# Shaping a minibinder against a nuclear transport factor 2 family protein

A phenylalanine in a loop near the end of the target chain was the landmark of this site. Flanked by a leucine and a proline, it formed part of a nonpolar surface with charged residues nearby. The target was a nuclear transport factor 2 family protein from Bacteroidota, and the binder was a helical miniprotein of 63 residues.

Target sequence: MMKNLIITLLLTGTALTASAQRAKKASLIFSEYLAAVSSGNPKAAASFFTEDGYMEAPYVAAFGMPAKFQGHDVIEATMAGLLKLAPNFHFTGMKVVSETPNQLVAEYESEATTATGRPYKMQYIGVITLKNGKIFSHKEYLNTVPFVEALFPNGLKDLIK

Starting binder sequence: SSSESARDTFFKIMGNDIMPLIARSMTDDERREARDAVRALLARTGSPPLRAFLERVLELLSE

In silico complex, binder last:
């Protein structure tokens, strides 16, 4: 009787502990990803994605760039490029709009000064999907005006004939 | 060089470091659609640095 009671208590306690250690919320995973980007660690940022994960920036397609950044190597290279352009780039806030275990819609912001002293302040909406506690897709919608003003050789003039 | 702008650096990084990896991972259909979009932009764009970047992108998508 005593052995059976002890075994039952251990199994019950183990089950409760395992249940309390559920998968992280989508918003927490994304917040940690944004922190990895802000810390200037491209490999760590890429590791938040599944092996077949991708980023997408649909509005930059207006400039003739394919908007899909598929796989860890491309994501890491993109983050390394961001650090070259703006070493102090960082995210400054996030607000959850909608959250399920496998999808997040968030508003978030970033700030930087480019290597040549141009300001870059951005507001985003992101749609993030997850698989097994990792980011499968990160679709990011950004304001193209500050993007072009900061990154194009002649700013907005490069868009006007 | 000290005269290189962040703007020139962005197109250089995209064209040399990132776009080759992206283009290599695209399907034939995706490359064809992207080429059509780039050609449409080239027809409307007078900016020499943007045109040079778009020509680089088109070259990578045509391999």
């Amino acid at each position: 009787m005593m052995k059976n009671l002890i075994i039952t208590l251990l199994l019950t306690g183990t089950a409760l502990t395992a249940s309390a250690q559920r998968a992280k919320k989508a918003s927490l995973i994304f917040s940690e990803y944004l922190a990895a980007v802000s810390s200037g660690n491209p490999k760590a940022a890429a590791s938040f994605f599944t092996e077949d994960g991708y980023m997408e920036a649909p509005y930059v397609a207006a400039f003739g760039m394919p908007a899909k950044f598929q796989g860890h190597d491309v994501i890491e290279a993109t983050m390394a490029g961001l650090l070259k352009l703006a070493p102090n780039f960082h995210f400054t806030g996030m607000k959850v709009v909608s959250e399920t275990p496998n999808q997040l819609v968030a508003e978030y912001e970033s700030e930087a000064t480019t290597a040549t002293g141009r300001p870059y302040k951005m507001q985003y909406i992101g749609v993030i999907t997850l698989k097994n506690g990792k980011i499968f897709s990160h679709k990011e919608y950004l304001n193209t005006v500050p993007f072009v003003e900061a990154l194009f050789p002649n700013g907005l003039k490069d868009l006007i004939k | 060089s000290s005269s290189e702008s962040a703007r020139d650096t962005f197109f250089k990084i995209m064209g040399n470091d990132i776009m080759p990896l992206i283009a290599r991972s695209m399907t034939d259909d995706e490359r064809r659609e992207a080429r059509d979009a780039v050609r449409a932009l080239l027809a409307r764009t007078g900016s020499p640095p943007l045109r040079a970047f778009l020509e680089r992108v088109l070259e990578l998508l045509s391999e």

All structures and binding changes here came from a computational model, and none was measured. At the start, the binder's second helix ran from that phenylalanine, target Phe152, past Leu85 to Val74, while its third and fourth helices met the target around Phe63 to Met65. Each design was made from, and compared with, the best one so far, called the baseline.

## 1. Asp8→Glu and Phe53→Pro

With Asp8→Glu and Phe53→Pro, the binder was far less likely to bind, by the model. Loop residue Asp8 had only grazed target Pro153, while Phe53 in the fourth helix had rested against target Met65. No reliable complex emerged. Proline probably disrupted the helix, although the two substitutions were not separated.

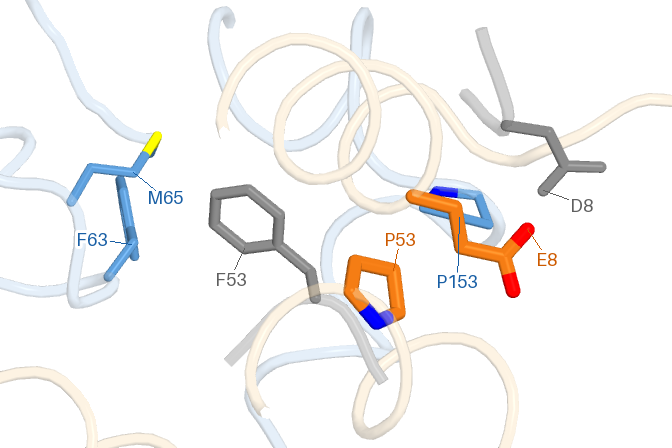
Phe53→Pro and Asp8→Glu are laid onto the earlier pose near target Phe63, Met65 and Pro153, with old side chains gray, new ones orange and target residues blue. Each close-up shows one of several predicted models, with close polar atoms joined by dashes; a bond that most other predictions lack is treated as absent in the text.

## 2. Arg7→Ser and Ser47→Pro

The loop substitutions Arg7→Ser and Ser47→Pro left predicted binding about the same and were not kept. Arg7 had touched target Leu151, Phe152 and Pro153, but sat close to the like charge of target Arg118. Serine retained only Pro153. Pro47 stayed against target Asp158 without serine's hydrogen bond, and binder Leu41 lost target Phe63. Relief of charge repulsion may have offset these losses.

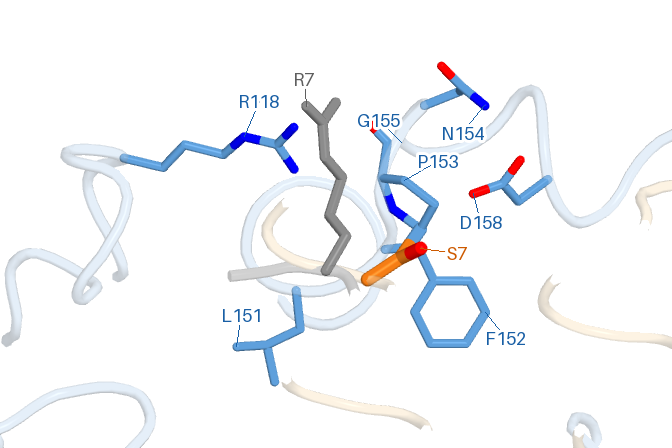
Arg7→Ser is shown with target Arg118, Leu151, Phe152 and Pro153.

## 3. Asp17→Asn

Asp17→Asn, in the second helix, was predicted to weaken binding greatly. Aspartate had formed a salt bridge with target Lys84, and with asparagine the model could not place the binder with confidence. Asparagine is nearly the same size but neutral, which suggested that the negative charge mattered.

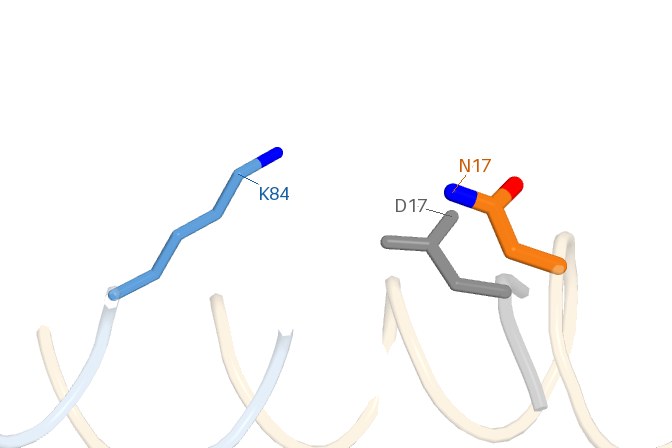
Asp17→Asn is shown beside target Lys84.

## 4. Ser47→Asn

The design carrying Ser47→Asn was much less likely to bind, by the model. Serine had lain against target Asp158 and hydrogen-bonded to it. Asparagine is also polar, but may have been too large for this loop position. No dependable pose was available to check that idea.

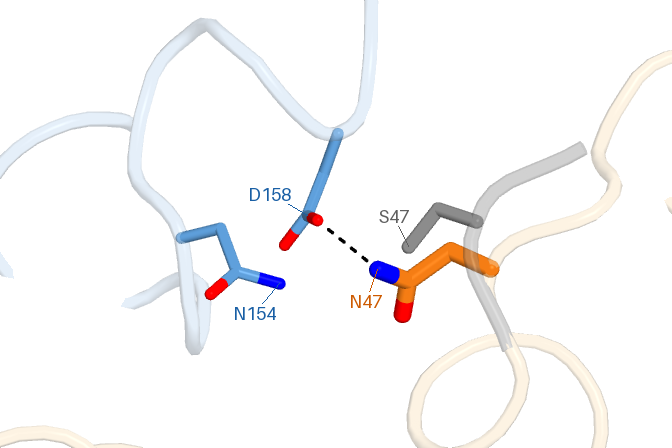
Ser47→Asn appears with target Asn154 and Asp158.

## 5. Leu50→Glu and Leu54→Phe

Together, Leu50→Glu and Leu54→Phe were predicted to weaken binding sharply. These fourth-helix leucines had touched target Phe152 and Gly64, respectively, and the new design had no convincing bound arrangement. Burying a carboxylate beside an aromatic ring is costly, and a bulkier residue at position 54 could have crowded the target's backbone. Either might have been responsible.

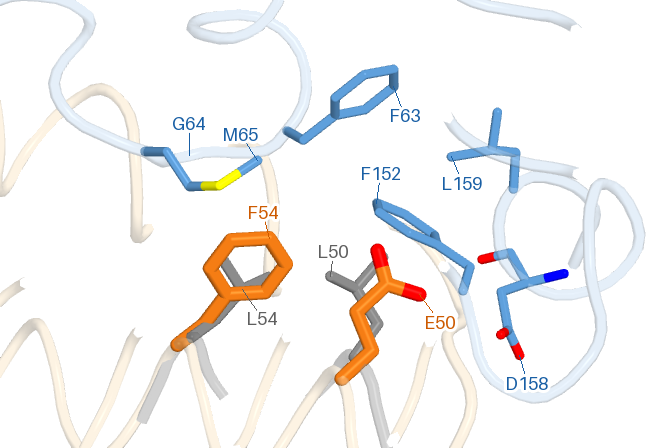
Leu50→Glu and Leu54→Phe are laid onto the earlier pose near target Phe63, Gly64 and Phe152.

## 6. Thr9→Val

Thr9→Val made the binder far less likely to bind, by the model. Threonine, in the loop just before the second helix, had touched target Leu85, and the valine design could not be placed reliably. That contact did not explain the result, since valine has a similar shape. Perhaps the hydroxyl helped to cap the helix.

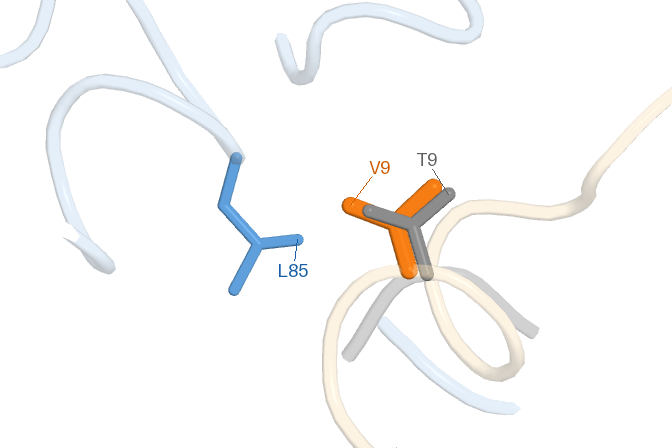
Thr9→Val is shown next to target Leu85.

## 7. Leu50→Phe

With Leu50→Phe, the binder was predicted to bind more tightly, and this design became the baseline. Leucine had reached only target Phe152, whereas phenylalanine also met Phe63, Asp158 and Leu159. The larger ring plausibly filled the space between the target's aromatic side chains. This apparently outweighed losing the contacts of binder Arg7 with target Phe152 and binder Leu54 with target Gly64.

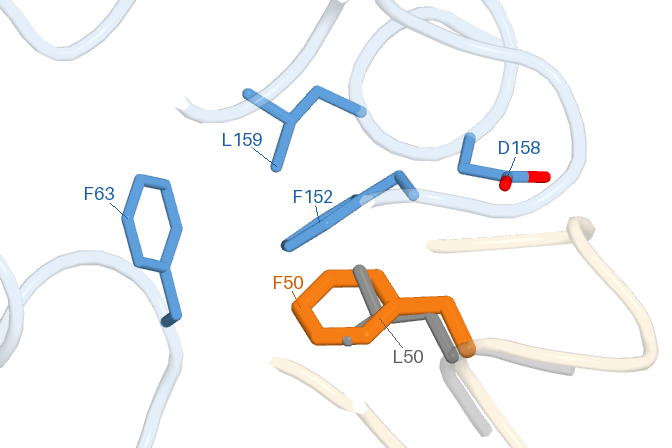
Leu50→Phe is shown among target Phe63, Phe152, Asp158 and Leu159.

## 8. Ser25→Arg and Pro49→Gln

Ser25→Arg and Pro49→Gln were predicted to strengthen binding, and both joined Phe50 in the baseline. Ser25, at the end of the second helix, had made no lasting contact. Arginine lay against target Gln70, hydrogen-bonded to its backbone and formed a salt bridge with target Asp73. In the fourth helix, Gln49 touched target Pro153 as proline had. The new contacts made arginine the more obvious explanation, but a contribution from glutamine could not be excluded.

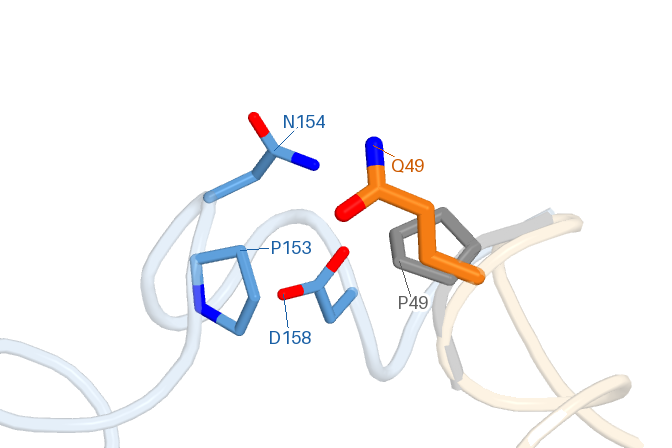
Pro49→Gln appears with target Pro153, Asn154 and Asp158.

## 9. Ser47→Asn

On the updated baseline, the Ser47→Asn design was predicted to bind more weakly. Here serine had held target Asp158 through both backbone and side-chain hydrogen bonding, and asparagine kept the contact without those bonds. Binder Phe10, Phe11 and Phe50 lost target Phe152, Pro153 and Asp158, respectively, although binder Glu4 and Arg7 gained contacts. A change in the loop thus seemed to disturb the neighbouring aromatic cluster.

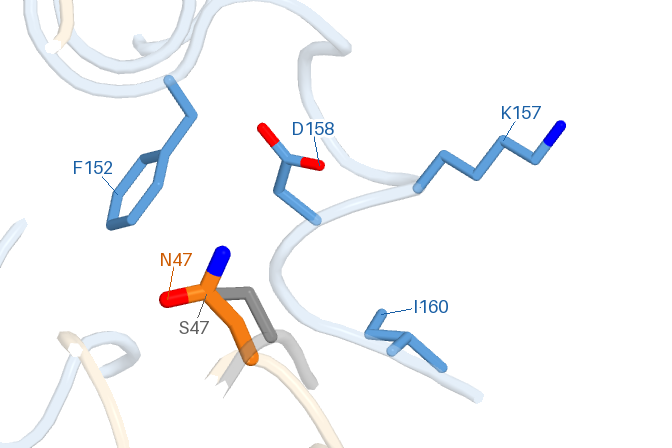
Ser47→Asn is shown with target Phe152, Lys157, Asp158 and Ile160.

## 10. Phe50→Tyr

Phe50→Tyr made little difference to predicted binding, so phenylalanine stayed. Tyrosine remained against target Phe152, Asp158 and Leu159, and traded packing with Phe63 for a hydrogen bond to its backbone. Elsewhere, binder Leu61 gained target Pro66 and binder Ile22 lost target Val74. The new bond may only have repaid the cost of taking a hydroxyl out of water.

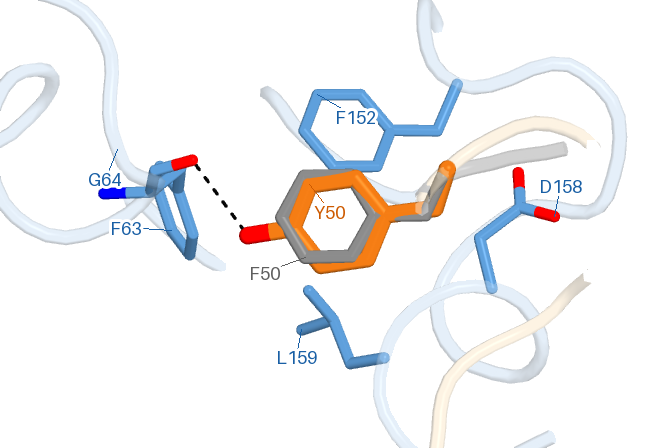
Phe50→Tyr is shown among target Phe63, Phe152, Asp158 and Leu159.

## 11. Arg25→Tyr

Arg25→Tyr was predicted to weaken binding. Tyrosine touched target Gln70, Asp73 and Val74 and hydrogen-bonded to Asp73, but the salt bridge and the bond to the Gln70 backbone were gone. Because binder Gln49 was unchanged, this comparison supported a role for arginine itself, probably through its positive charge beside the target's aspartate.

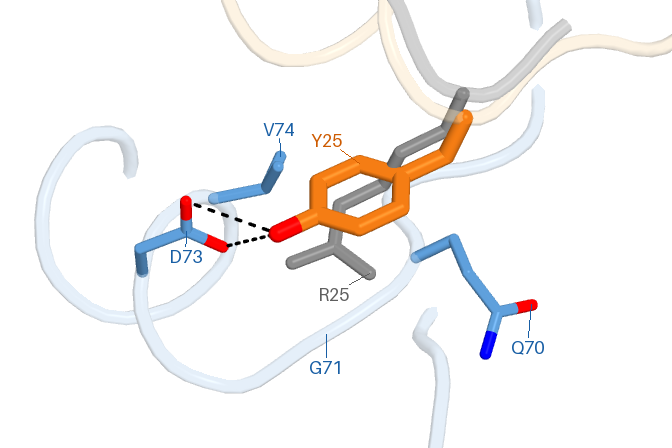
Arg25→Tyr appears with target Gln70, Gly71, Asp73 and Val74.

## 12. Ile22→Phe

The design with Ile22→Phe, in the second helix, was predicted to bind far more weakly. Phenylalanine met the same target residues as isoleucine: Pro66, Phe69 and Val74. However, binder Ile18 lost target Phe69 and Thr78, and binder Leu21 lost Val74, while binder Arg7 approached the like charge of target Arg118. The ring probably propped the helix away from a surface that isoleucine already fitted.

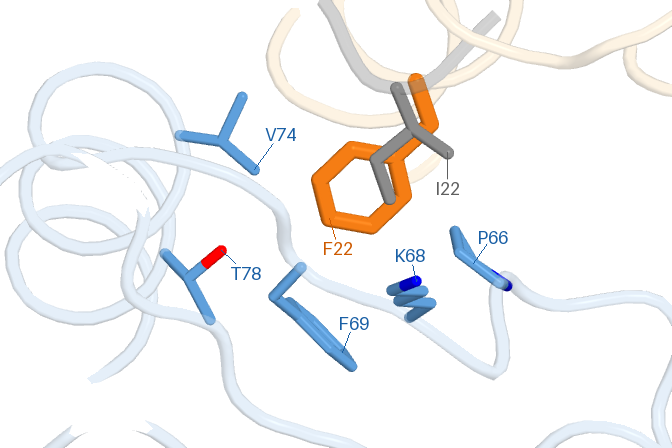
Ile22→Phe is shown with target Pro66, Phe69, Val74 and Thr78.

## 13. Leu21→Ala

Leu21→Ala left the binder less likely to bind, by the model. Alanine still touched target Val74, as leucine had, and binder Arg25 now reached it too. Yet binder Ile22 lost Val74 and binder Ile18 lost target Ala77. Leucine's larger nonpolar surface seemed to help seat this part of the second helix.

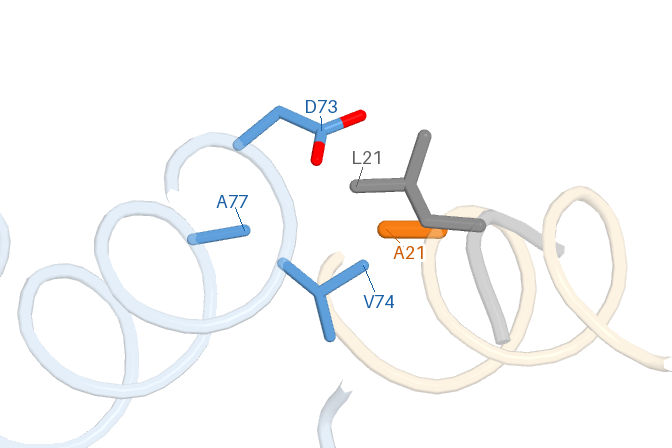
Leu21→Ala is shown beside target Asp73, Val74 and Ala77.

## 14. Glu4→Ser

Predicted binding was essentially unchanged by Glu4→Ser, which was not carried forward. Glutamate, in the first helix, had only brushed target Pro153, and serine made no persistent contact. Both observations fitted a position at the fringe of the interface.

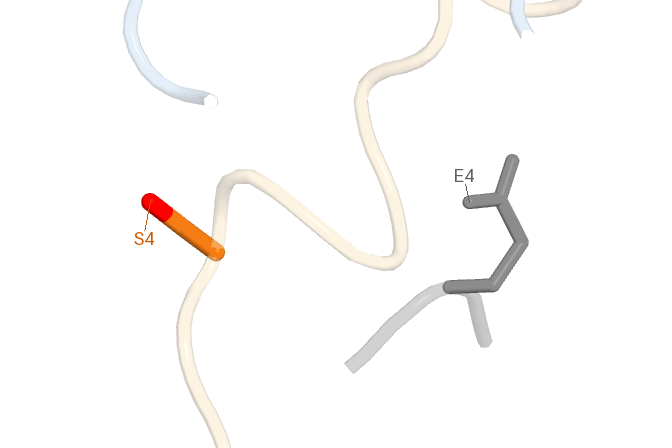
Glu4→Ser is shown with the old binder laid onto the new pose and no target residue near enough to draw.

## 15. Ser47→Tyr

Ser47→Tyr was predicted to weaken binding. Tyrosine touched target Phe152, Pro153 and Asp158, but hydrogen-bonded to the backbone of target Leu151 in place of Asp158. The binder shifted: its Arg7 and Thr9 gained contacts, while its Phe10 lost target Phe147 and Phe152, and its Phe11 also lost Phe152. The added ring appeared to compete with the binder's existing rings for the same surface.

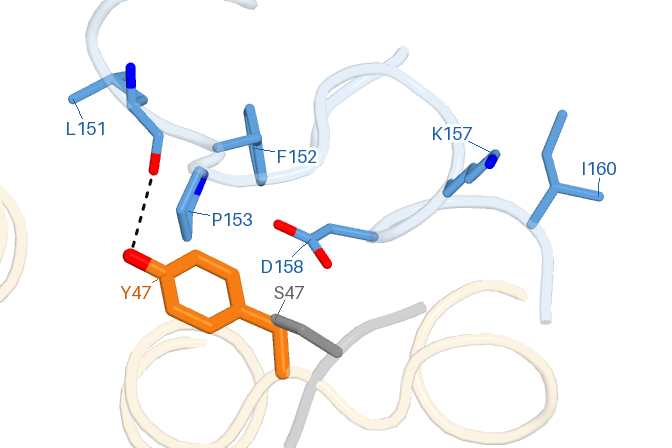
Ser47→Tyr appears with target Leu151, Phe152, Pro153 and Asp158.

## 16. Phe10→Pro

With Phe10→Pro, the binder was predicted to bind more weakly. From the start of the second helix, phenylalanine had reached target Met65, Leu85, Phe147, Leu151 and Phe152. Proline kept only Leu85 and Leu151, and binder Ile18 lost target Ala77. Proline is often tolerated at the beginning of a helix, so lost nonpolar burial was the likelier cause.

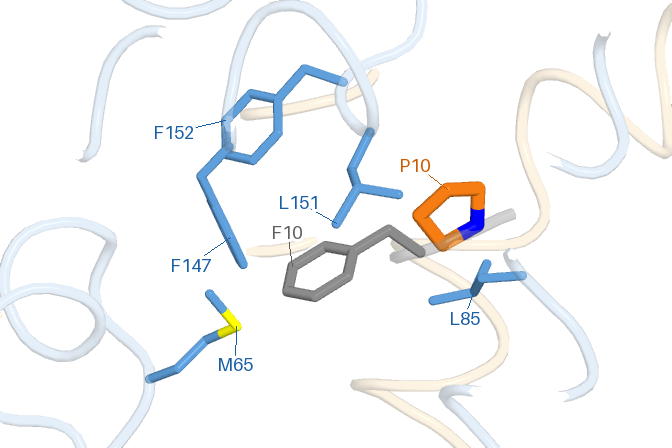
Phe10→Pro is shown among target Met65, Leu85, Phe147, Leu151 and Phe152.

## 17. Phe11→Leu

The Phe11→Leu design was less likely to bind, by the model. At this second-helix position, leucine preserved the contacts with target Phe152 and Pro153 but no longer reached Asp158. Being nonpolar was apparently not enough. A flat aromatic face extends further and stacks well against both proline and phenylalanine.

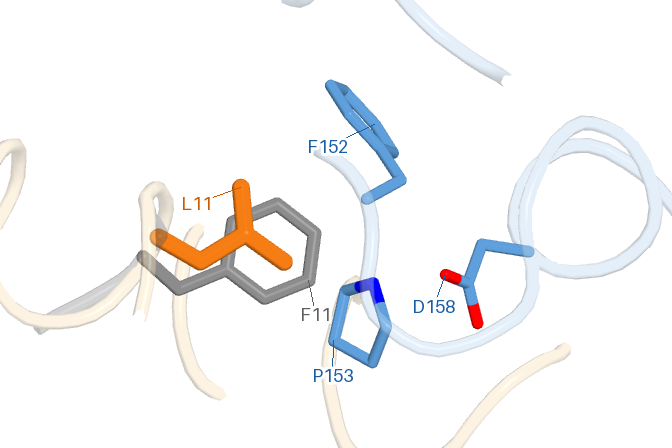
Phe11→Leu is shown beside target Phe152, Pro153 and Asp158.

## 18. Ser47→Glu

Ser47→Glu was predicted to weaken binding severely. Glutamate touched target Pro153 and Asp158 but made none of serine's hydrogen bonds. Binder Phe10, Phe11 and Val38 lost target Phe152, Pro153 and Gly64, respectively, although binder Arg7 gained contacts. A negative charge beside Asp158 probably added repulsion to the crowding suggested by asparagine and tyrosine.

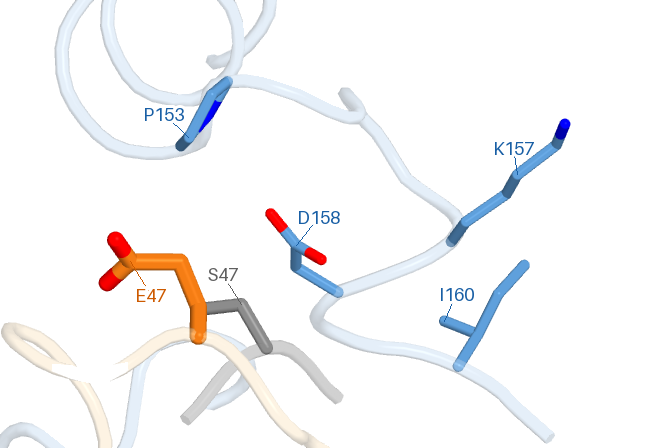
Ser47→Glu appears with target Pro153, Lys157, Asp158 and Ile160.

## 19. Leu41→Val

The design with Leu41→Val, in the third helix, was predicted to bind more tightly and became the baseline. Leucine had touched target Phe63, and valine touched both Phe63 and Gly64, while binder Val38 gave up Gly64. The shorter side chain may have settled more closely against the target, but so modest an exchange of contacts did not fully explain the gain.

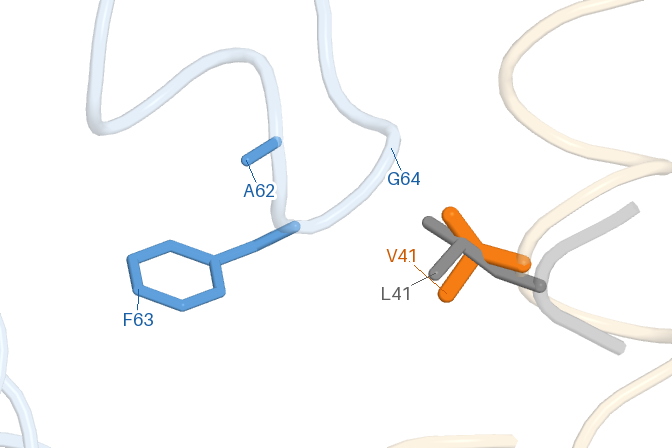
Leu41→Val is shown with target Ala62, Phe63 and Gly64.

## The resulting binder

Design 19 was the best overall. It carried Ser25→Arg, Leu41→Val, Pro49→Gln and Leu50→Phe, had a confidently modelled interface, and was predicted to bind far more tightly than the starting binder.

Final binder sequence: SSSESARDTFFKIMGNDIMPLIARRMTDDERREARDAVRAVLARTGSPQFRAFLERVLELLSE

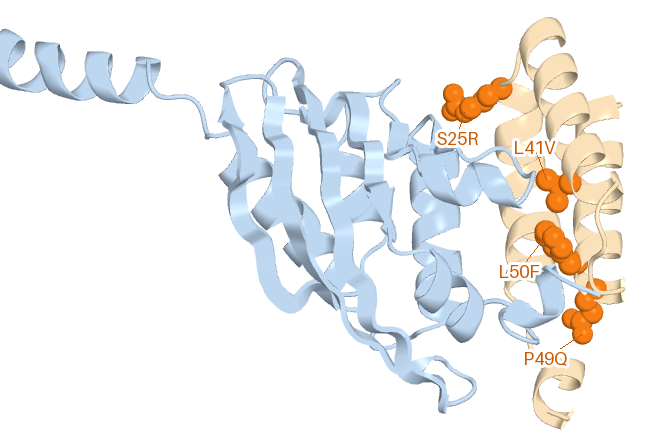
The whole final complex is shown with the target pale blue, the binder pale orange and the side chains that differ from the start as orange spheres.

## What this target wanted from a binder

The predictions favored aromatic side chains at binder positions 10, 11 and 50, gathered around target Phe152. Phenylalanine suited each, and tyrosine did about as well at 50. Further along the second helix, aliphatic Ile18, Leu21 and Ile22 covered the target surface around Phe69 and Val74. At binder position 41, facing target Phe63 and Gly64, valine was preferred to leucine.

The favored polar contacts paired opposite charges, with binder Asp17 facing target Lys84 and binder Arg25 facing target Asp73. Binder position 47 appeared to need a compact residue beside target Asp158. Serine fitted and supplied hydrogen bonds, while proline was tolerated in a design that also carried Arg7→Ser.

The predictions disfavored larger or acidic side chains at binder position 47, phenylalanine at 22, smaller residues at 10, 11 and 21, loss of charge at 17 or 25, and valine in place of Thr9. Proline at 53 and glutamate at 50 were also suspect, although each was tried only alongside another substitution. Added bulk seemed to help where it reached new target surface, and to hurt where it displaced neighbours that were already well seated.